# Design review: a minibinder against a secreted mycobacterial protein

The binder covers a patch made mostly of β-strands on a secreted protein from Mycobacteriaceae, where nonpolar side chains lie alongside lysines. The design has 63 residues and presents a loop and two helices to this surface.

Target sequence: MRTTSLLMAPVFATAMGVGFAGPAAAVAPPADGTYRMIEDGAGEVTWTISAVCVQASGTRVQSDYTDPTIQADGCTLTVTSATPDIVKHSDRLQNFSTPARLVDDQWTFLHARPQGMTCPDGSYAPTQEKYVFNDETLAGTHTTIHSAVCGGQPGMTKKPFSLQFVKPLDVPVERFPQYCDGFAHCW

Starting binder: QALNQNGISSKDDFFEFLELYIKQVFQEIEESGDDEDSEEALEEMFETIPKMFIQYLPLLLNQ

In silico complex, binder last:
């Protein structure tokens, strides 16, 4: 015969969790706008942030821009940094425009500064910069590294920063733009 | 104080540094457009990474 009937192993178990993360927080791109960036030693820094998003499925239905299932990991922020007074090279090196993506529930971007640090002899050396921040608290961490430059050892610094919303964009950016190809197919 | 007190003081710091360093090197290669400069950057990276593992070995072995 043939019914090897020991298949009803009931169950198991286990498991789980403690350290269970709470309910998933809604993760959304931050409001489009101008922000003041506050970090010790940075001076007056303003970021402009805008988001462009697509649905995670890659499918657009003509009526579904209001669909609440759109997730932030389908969004790319453009973060543009400017400082108001350009007095020295180091002040101008805080100017950038960089895309950010959501990584581990934090908005993350990198950019390189070819002249990000000044050596003791007055020459410049490159740094790599990483910014991560949370869209609800607007708190973040700025990490800078350099290799063995300036005759020294490799190094890394981390500084906290925060963002403070100032105003909406002067020219709004469409967060869910319609994309069409040259054959009138749109998505 | 440690001779190399440069902000890399934990295992997590060390691996974060490596990630950023490797990304920096590949960004320099992409921007250079010169095969000779790219080879030099890769050679430097392959010399540097093992030296860093050796330099930070006590940190990596202490849990």
């Amino acid at each position: 015969m043939r019914t090897t009937s020991l298949l009803m192993a009931p169950v198991f178990a286990t498991a789980m969790g403690v350290g269970f993360a709470g309910p998933a927080a809604a993760v959304a791109p931050p409001a489009d706008g101008t922000y003041r960036m506050i970090e010790d030693g940075a001076g007056e820094v303003t970021w402009t942030i805008s988001a462009v998003c697509v649905q995670a499925s890659g499918t657009r239905v003509q009526s579904d821009y209001t669909d609440p299932t759109i997730q932030a990991d389908g969004c790319t922020l453009t973060v543009t940094s400017a400082t108001p007074d350009i007095v020295k090279h180091s002040d101008r090196l805080q100017n950038f425009s960089t895309p950010a993506r959501l990584v581990d529930d934090q908005w993350t971007f990198l950019h390189a500064r070819p002249q990000g640090m000044t050596c003791p002899d007055g020459s410049y050396a490159p740094t790599q910069e990483k910014y991560v921040f949370n869209d609800e608290t607007l708190a973040g961490t700025h990490t800078t590294i350099h290799s063995a430059v300036c005759g020294g050892q490799p190094g890394m610094t981390k500084k906290p920063f925060s963002l403070q919303f100032v105003k909406p964009l002067d020219v709004p950016v469409e967060r869910f733009p319609q994309y069409c190809d040259g054959f009138a197919h749109c998505w | 104080q440690a001779l190399n007190q440069n902000g890399i003081s934990s295992k997590d710091d060390f691996f974060e540094f490596l990630e950023l360093y490797i990304k920096q090197v590949f960004q320099e290669i992409e921007e250079s457009g010169d095969d000779e400069d790219s080879e030099e950057a890769l050679e430097e990276m392959f010399e540097t990474i093992p030296k860093m593992f050796i330099q930070y070995l006590p940190l990596l072995l202490n849990q």

The binder's first helix lies across the target's Leu110, Gln128, Lys130, Ile145 and Lys158, its loop runs beside Pro154 to Met156, and its second helix reaches Gln153. All structures and binding effects here, however plausible, are computed rather than measured. Each trial modifies the best design so far, called the reference.

## Trial 1: G7V and E16V

Taken together, G7V and E16V are predicted to disfavor binding strongly. In the reference, the binder's Gly7 grazes the target's Met156, and Glu16, on the first helix, forms salt bridges with the target's Lys130 and Lys158. Valine cannot pair with these charges, a plausible cost, but the variant has no reliable pose and the changes cannot be separated.

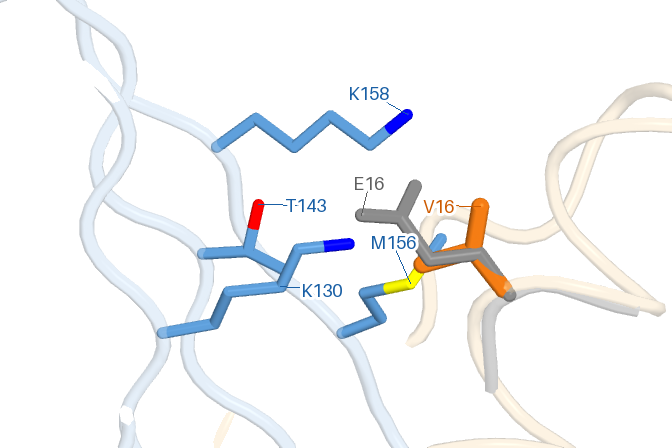
E16V laid onto the earlier pose near Lys130 and Lys158, with the old side chain gray, the new one orange and target residues blue. These views use one predicted model apiece and draw its polar contacts as dashes; a bond that most other predictions lack is treated as absent in the text.

## Trial 2: N6H

In the model, N6H leaves the binder about as sticky as before. The loop's Asn6 rests on the target's Pro154 and Gly155 and hydrogen-bonds to the backbone at Pro154 and Met156. Histidine exchanges all this for packing against Thr157, so those bonds seem replaceable. The reference keeps Asn6.

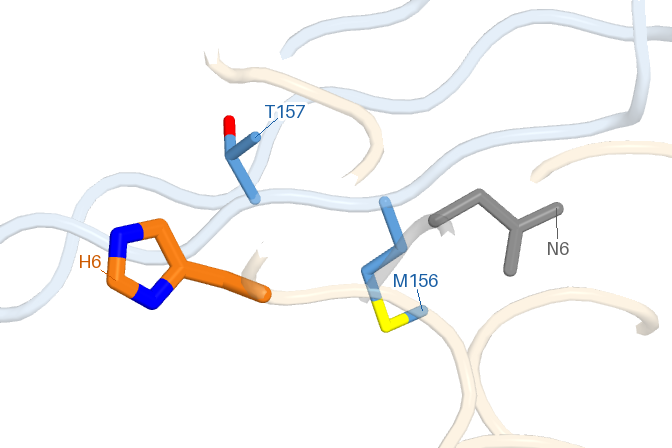
N6H near the target's Met156 and Thr157, with the old binder laid onto the new pose.

## Trial 3: I8Q and E16D

Against the reference, the I8Q/E16D variant loses heavily on predicted affinity. No dependable pose emerges. Glutamine puts a polar group where the loop's Ile8 meets the target's Met156, while aspartate keeps the charge of Glu16 but shortens its reach toward the lysines. Either could be responsible.

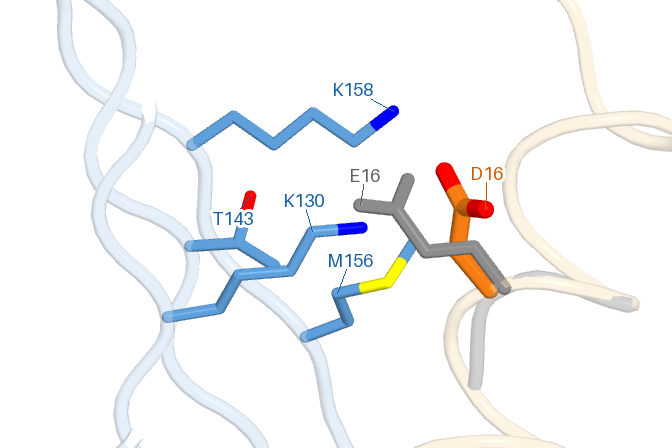
E16D laid onto the earlier pose, near the target's Lys130 and Lys158.

## Trial 4: G7F and I8Y

As a pair, G7F and I8Y are expected to disfavor binding. Phe7 covers the target's Pro154, Gly155 and Met156, but Tyr8 finds no lasting contact. The binder shifts, and Asn6 loses its hold on Pro154 and Met156. The loop may have trouble accommodating both rings.

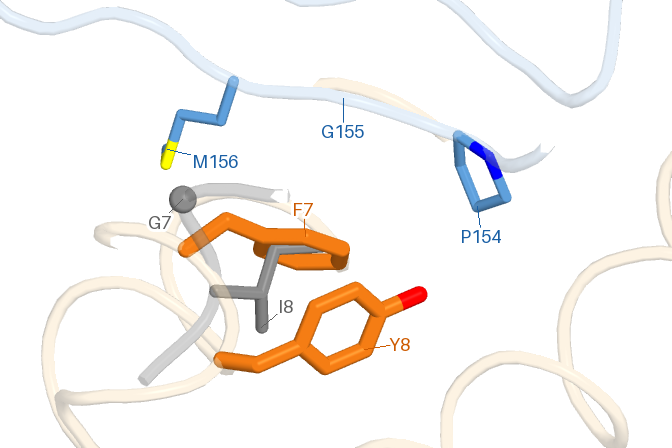
G7F and I8Y beside the target's Pro154, Gly155 and Met156.

## Trial 5: G7V and Q55V

G7V with Q55V renders the modelled binder less sticky. Val7 gains a backbone hydrogen bond with the target's Met156, while Asn6 lets go of Pro154. On the second helix, Gln55 hydrogen-bonds to the target's Gln153, which valine can only brush. That lost polar contact may contribute, though neither change is isolated.

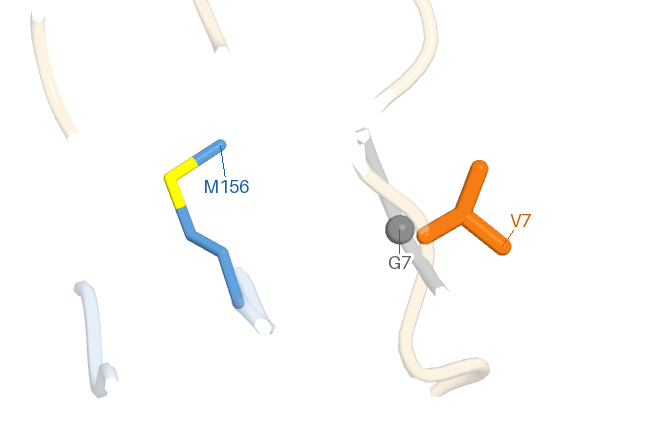
G7V beside the target's Met156.

## Trial 6: K23E and Q24E

The K23E/Q24E variant loses to the reference on computed affinity. These first-helix positions still lie against the target's Leu110 and Gln128, respectively. Glu23 even adds a salt bridge with Lys130, and the binder's Leu20 reaches Leu110. The contacts do not explain the loss; crowding more acids onto an already acidic helix is one possibility.

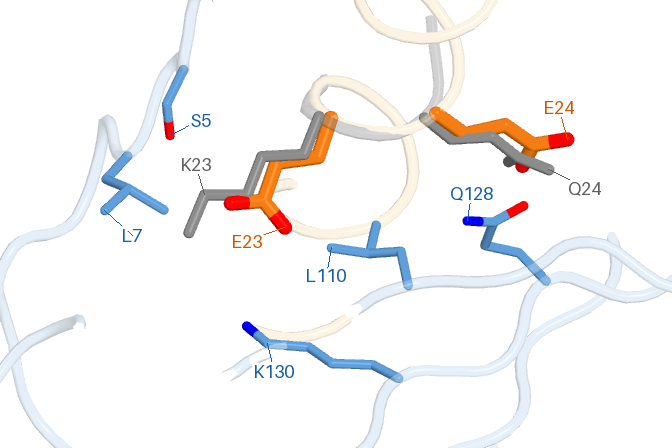
K23E and Q24E near the target's Leu110, Gln128 and Lys130, with the old binder laid onto the new pose.

## Trial 7: F17W

Taken on its own, F17W is predicted to favor binding. Phe17, on the first helix, sits against the target's Ile145, His146, Pro154, Gly155 and Met156. Tryptophan retains most of that packing, extends it to Ser147 and hydrogen-bonds to the backbone of His146 and Gly155.

The larger indole ring, with its NH donor, probably suits a site that mixes nonpolar surface with exposed backbone. The gain comes even though Asn6 releases Pro154, and this variant becomes the reference.

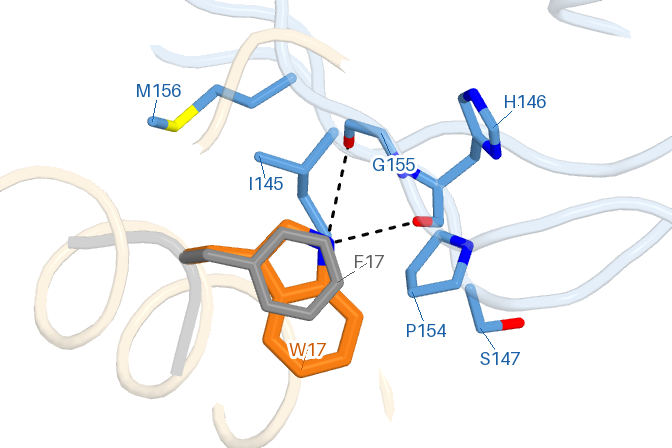
F17W among the target's Ile145, His146, Ser147, Pro154, Gly155 and Met156.

## Trial 8: K51E

K51E makes the modelled binder neither noticeably more nor less sticky. Neither lysine nor glutamate at this second-helix position keeps contact with the target, which likely explains why reversing the charge matters so little. Lys51 stays.

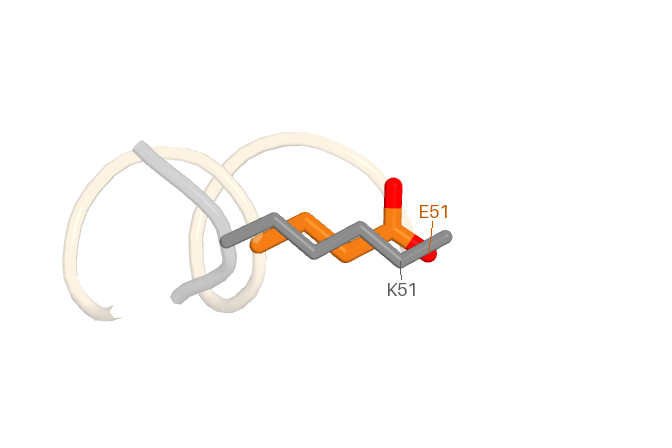
K51E, with no target residue close enough to draw.

## Trial 9: E16R and M52Q

Against the reference, the E16R/M52Q variant roughly ties on predicted affinity. Arg16 gives up the salt bridges to the target's lysines and the contact with Met156, and Gln52 leaves Pro154, which Met52 touches from the second helix. The binder shifts, bringing its Glu19 against Pro154.

That rearrangement may compensate. With Trp17 present, at least, Glu16 is not indispensable. The reference is unchanged.

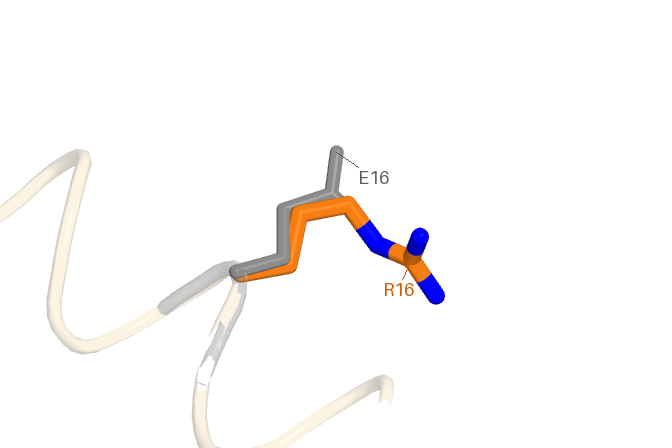
E16R, with the old binder laid onto the new pose and no target residue close enough to draw.

## Trial 10: N6W

By itself, N6W is expected to disfavor binding. Tryptophan only skims the target's Met156 and Thr157. The pose moves, and the backbone hydrogen bond with Met156 passes from binder position 6 to Gly7. The large ring seems to find little to bury itself against.

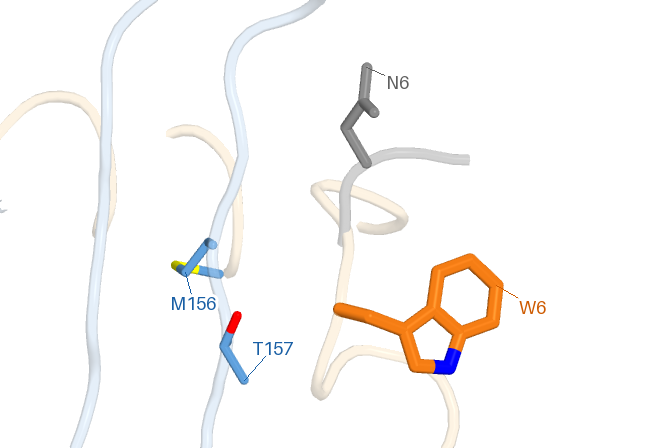
N6W near the target's Met156 and Thr157, with the old binder laid onto the new pose.

## Trial 11: E36D

In the model, E36D leaves stickiness essentially unchanged. This second-helix position has no persistent target contact with either acid, so shortening it presumably costs little. Glu36 is retained.

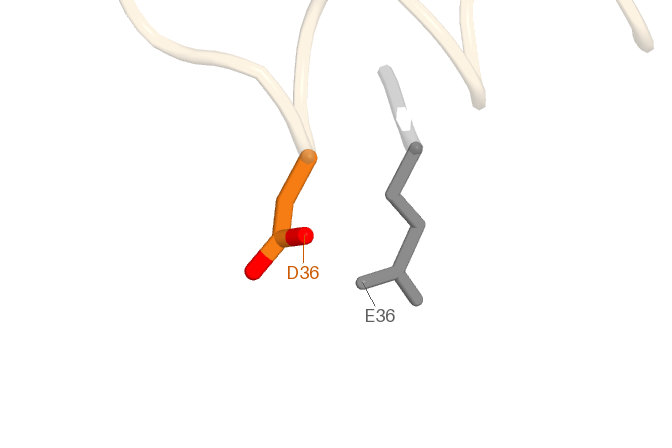
E36D, with no target residue close enough to draw.

## Trial 12: N6V

The N6V variant about ties the reference on computed affinity. As with tryptophan, the pose shifts, position 6 grazes the target's Met156 and Thr157, and Gly7 takes over the backbone bond. Since histidine is also tolerated, tryptophan's penalty may reflect its bulk, though the contacts do not show why. Asn6 remains.

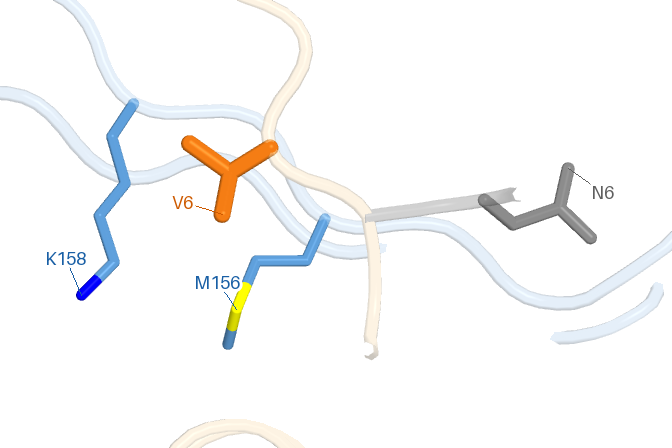
N6V near the target's Met156 and Lys158, with the old binder laid onto the new pose.

## Trial 13: I8A and M52F

Together, I8A and M52F are predicted to disfavor binding sharply. Ile8 now rests on the target's Gly155, whereas alanine scarcely reaches Met156. Phe52 spreads from Pro154 onto Gly155 and Met156. In the shifted pose, the binder's Glu16 hydrogen-bonds to Thr143, and its Thr48 meets Ser147 and Pro154.

These added contacts do not rescue the design. Lost isoleucine packing or an intruding ring could each be the cause.

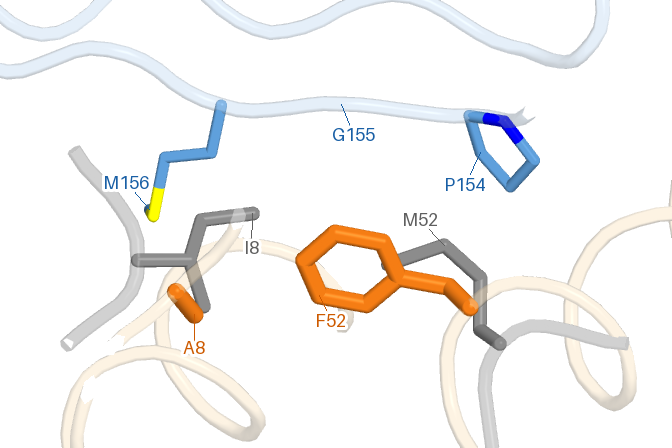
I8A and M52F near the target's Pro154, Gly155 and Met156, with the old binder laid onto the new pose.

## Trial 14: Y56K

Y56K leaves the binder's predicted stickiness about the same. Tyr56, on the second helix, has only a glancing contact with the target's Pro154, and lysine has no steady one. The pose adjusts so that the binder's Ile8 meets Pro154, perhaps offsetting a small loss. The reference keeps Tyr56.

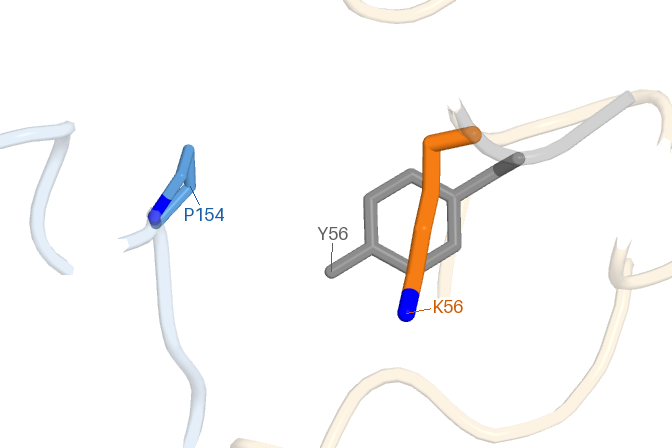
Y56K near the target's Pro154.

## Trial 15: S9K and Q24M

Against the reference, the S9K/Q24M variant wins on predicted affinity. Loop position 9 makes no sustained target contact before or after. Met24 keeps glutamine's contact with the target's Gln128 and adds Thr127, plausibly because its flexible, nonpolar chain settles along that strand.

The pose also shifts: the binder's Gln5 packs against Lys158 and pairs with its backbone, while Gly7 pairs with the backbone of Met156. Either change could drive this, so they share the credit, and both enter the reference.

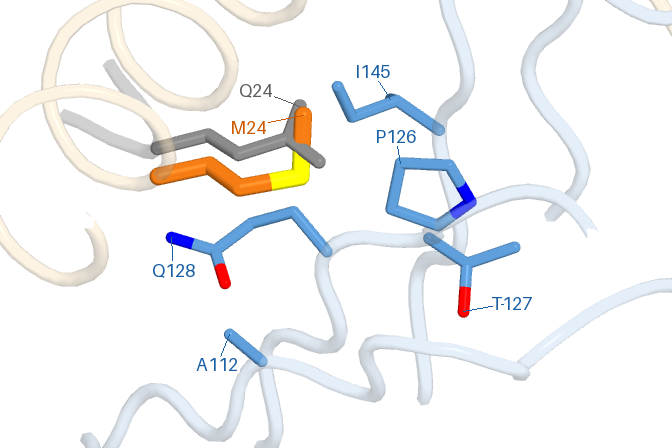
Q24M near the target's Pro126, Thr127, Gln128 and Ile145.

## Trial 16: K23T

Taken alone, K23T is predicted to be roughly neutral for binding. Threonine packs against the target's Leu110 as lysine does, although the binder's Leu20 loses a backbone hydrogen bond to Gln128. Positive charge seems unnecessary here, but the change brings no clear gain and Lys23 stays.

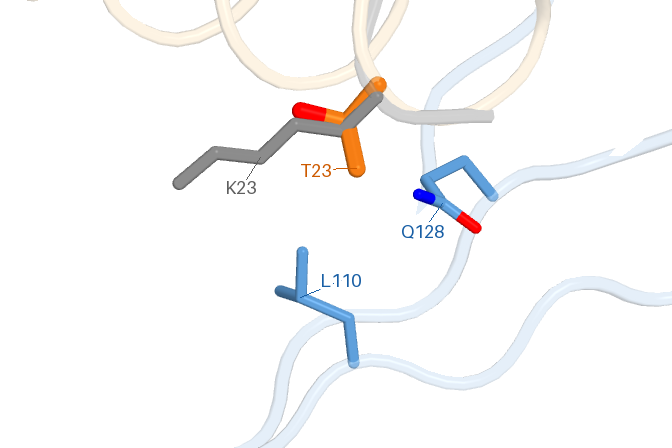
K23T beside the target's Leu110 and Gln128.

## The resulting design

The best design comes from trial 15 and carries S9K, F17W and Q24M. Its predicted binding is far better than that of the start, and its interface is modelled with confidence.

Final binder: QALNQNGIKSKDDFFEWLELYIKMVFQEIEESGDDEDSEEALEEMFETIPKMFIQYLPLLLNQ

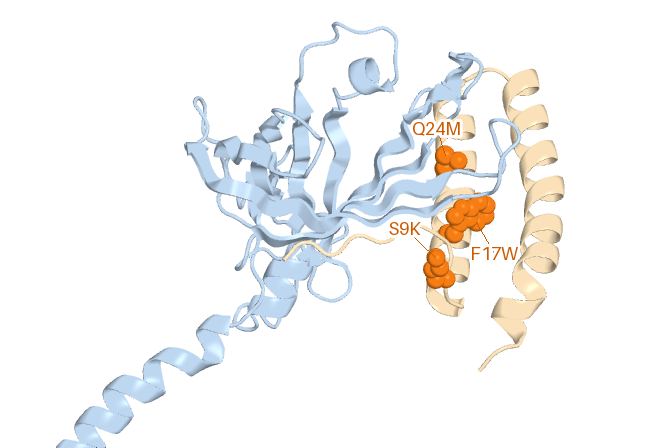
The final complex, with the target pale blue, the binder pale orange and side chains that differ from the start as orange spheres.

## What this target wants

The predictions most clearly favor tryptophan at binder position 17, packing between the target's Ile145, Pro154 and Met156 while hydrogen-bonding to nearby backbone. They also favor Met24 against Thr127 and Gln128, tested only alongside Lys9.

The rest of the modelled interface rests on Leu20 across the target's Leu110, Gln128, Lys130 and Ile145, Tyr21 on Ser147, Met52 on Pro154 and Gln55 bonded to Gln153. The binder's Asp13 and Glu16 complement the target's lysines, though Glu16 can be lost in a shifted pose. In the loop, Gln5 and Gly7 pair with the backbone of the target's Lys158 and Met156.

The predictions argue for keeping Gly7 and Ile8, since every variant altering either fares worse, although always with a second change present. They disfavor tryptophan at position 6 and glutamates at 23 and 24 together. Binder positions 36, 51 and 56 tolerate the substitutions tried, and extra contacts alone do not ensure better predicted binding.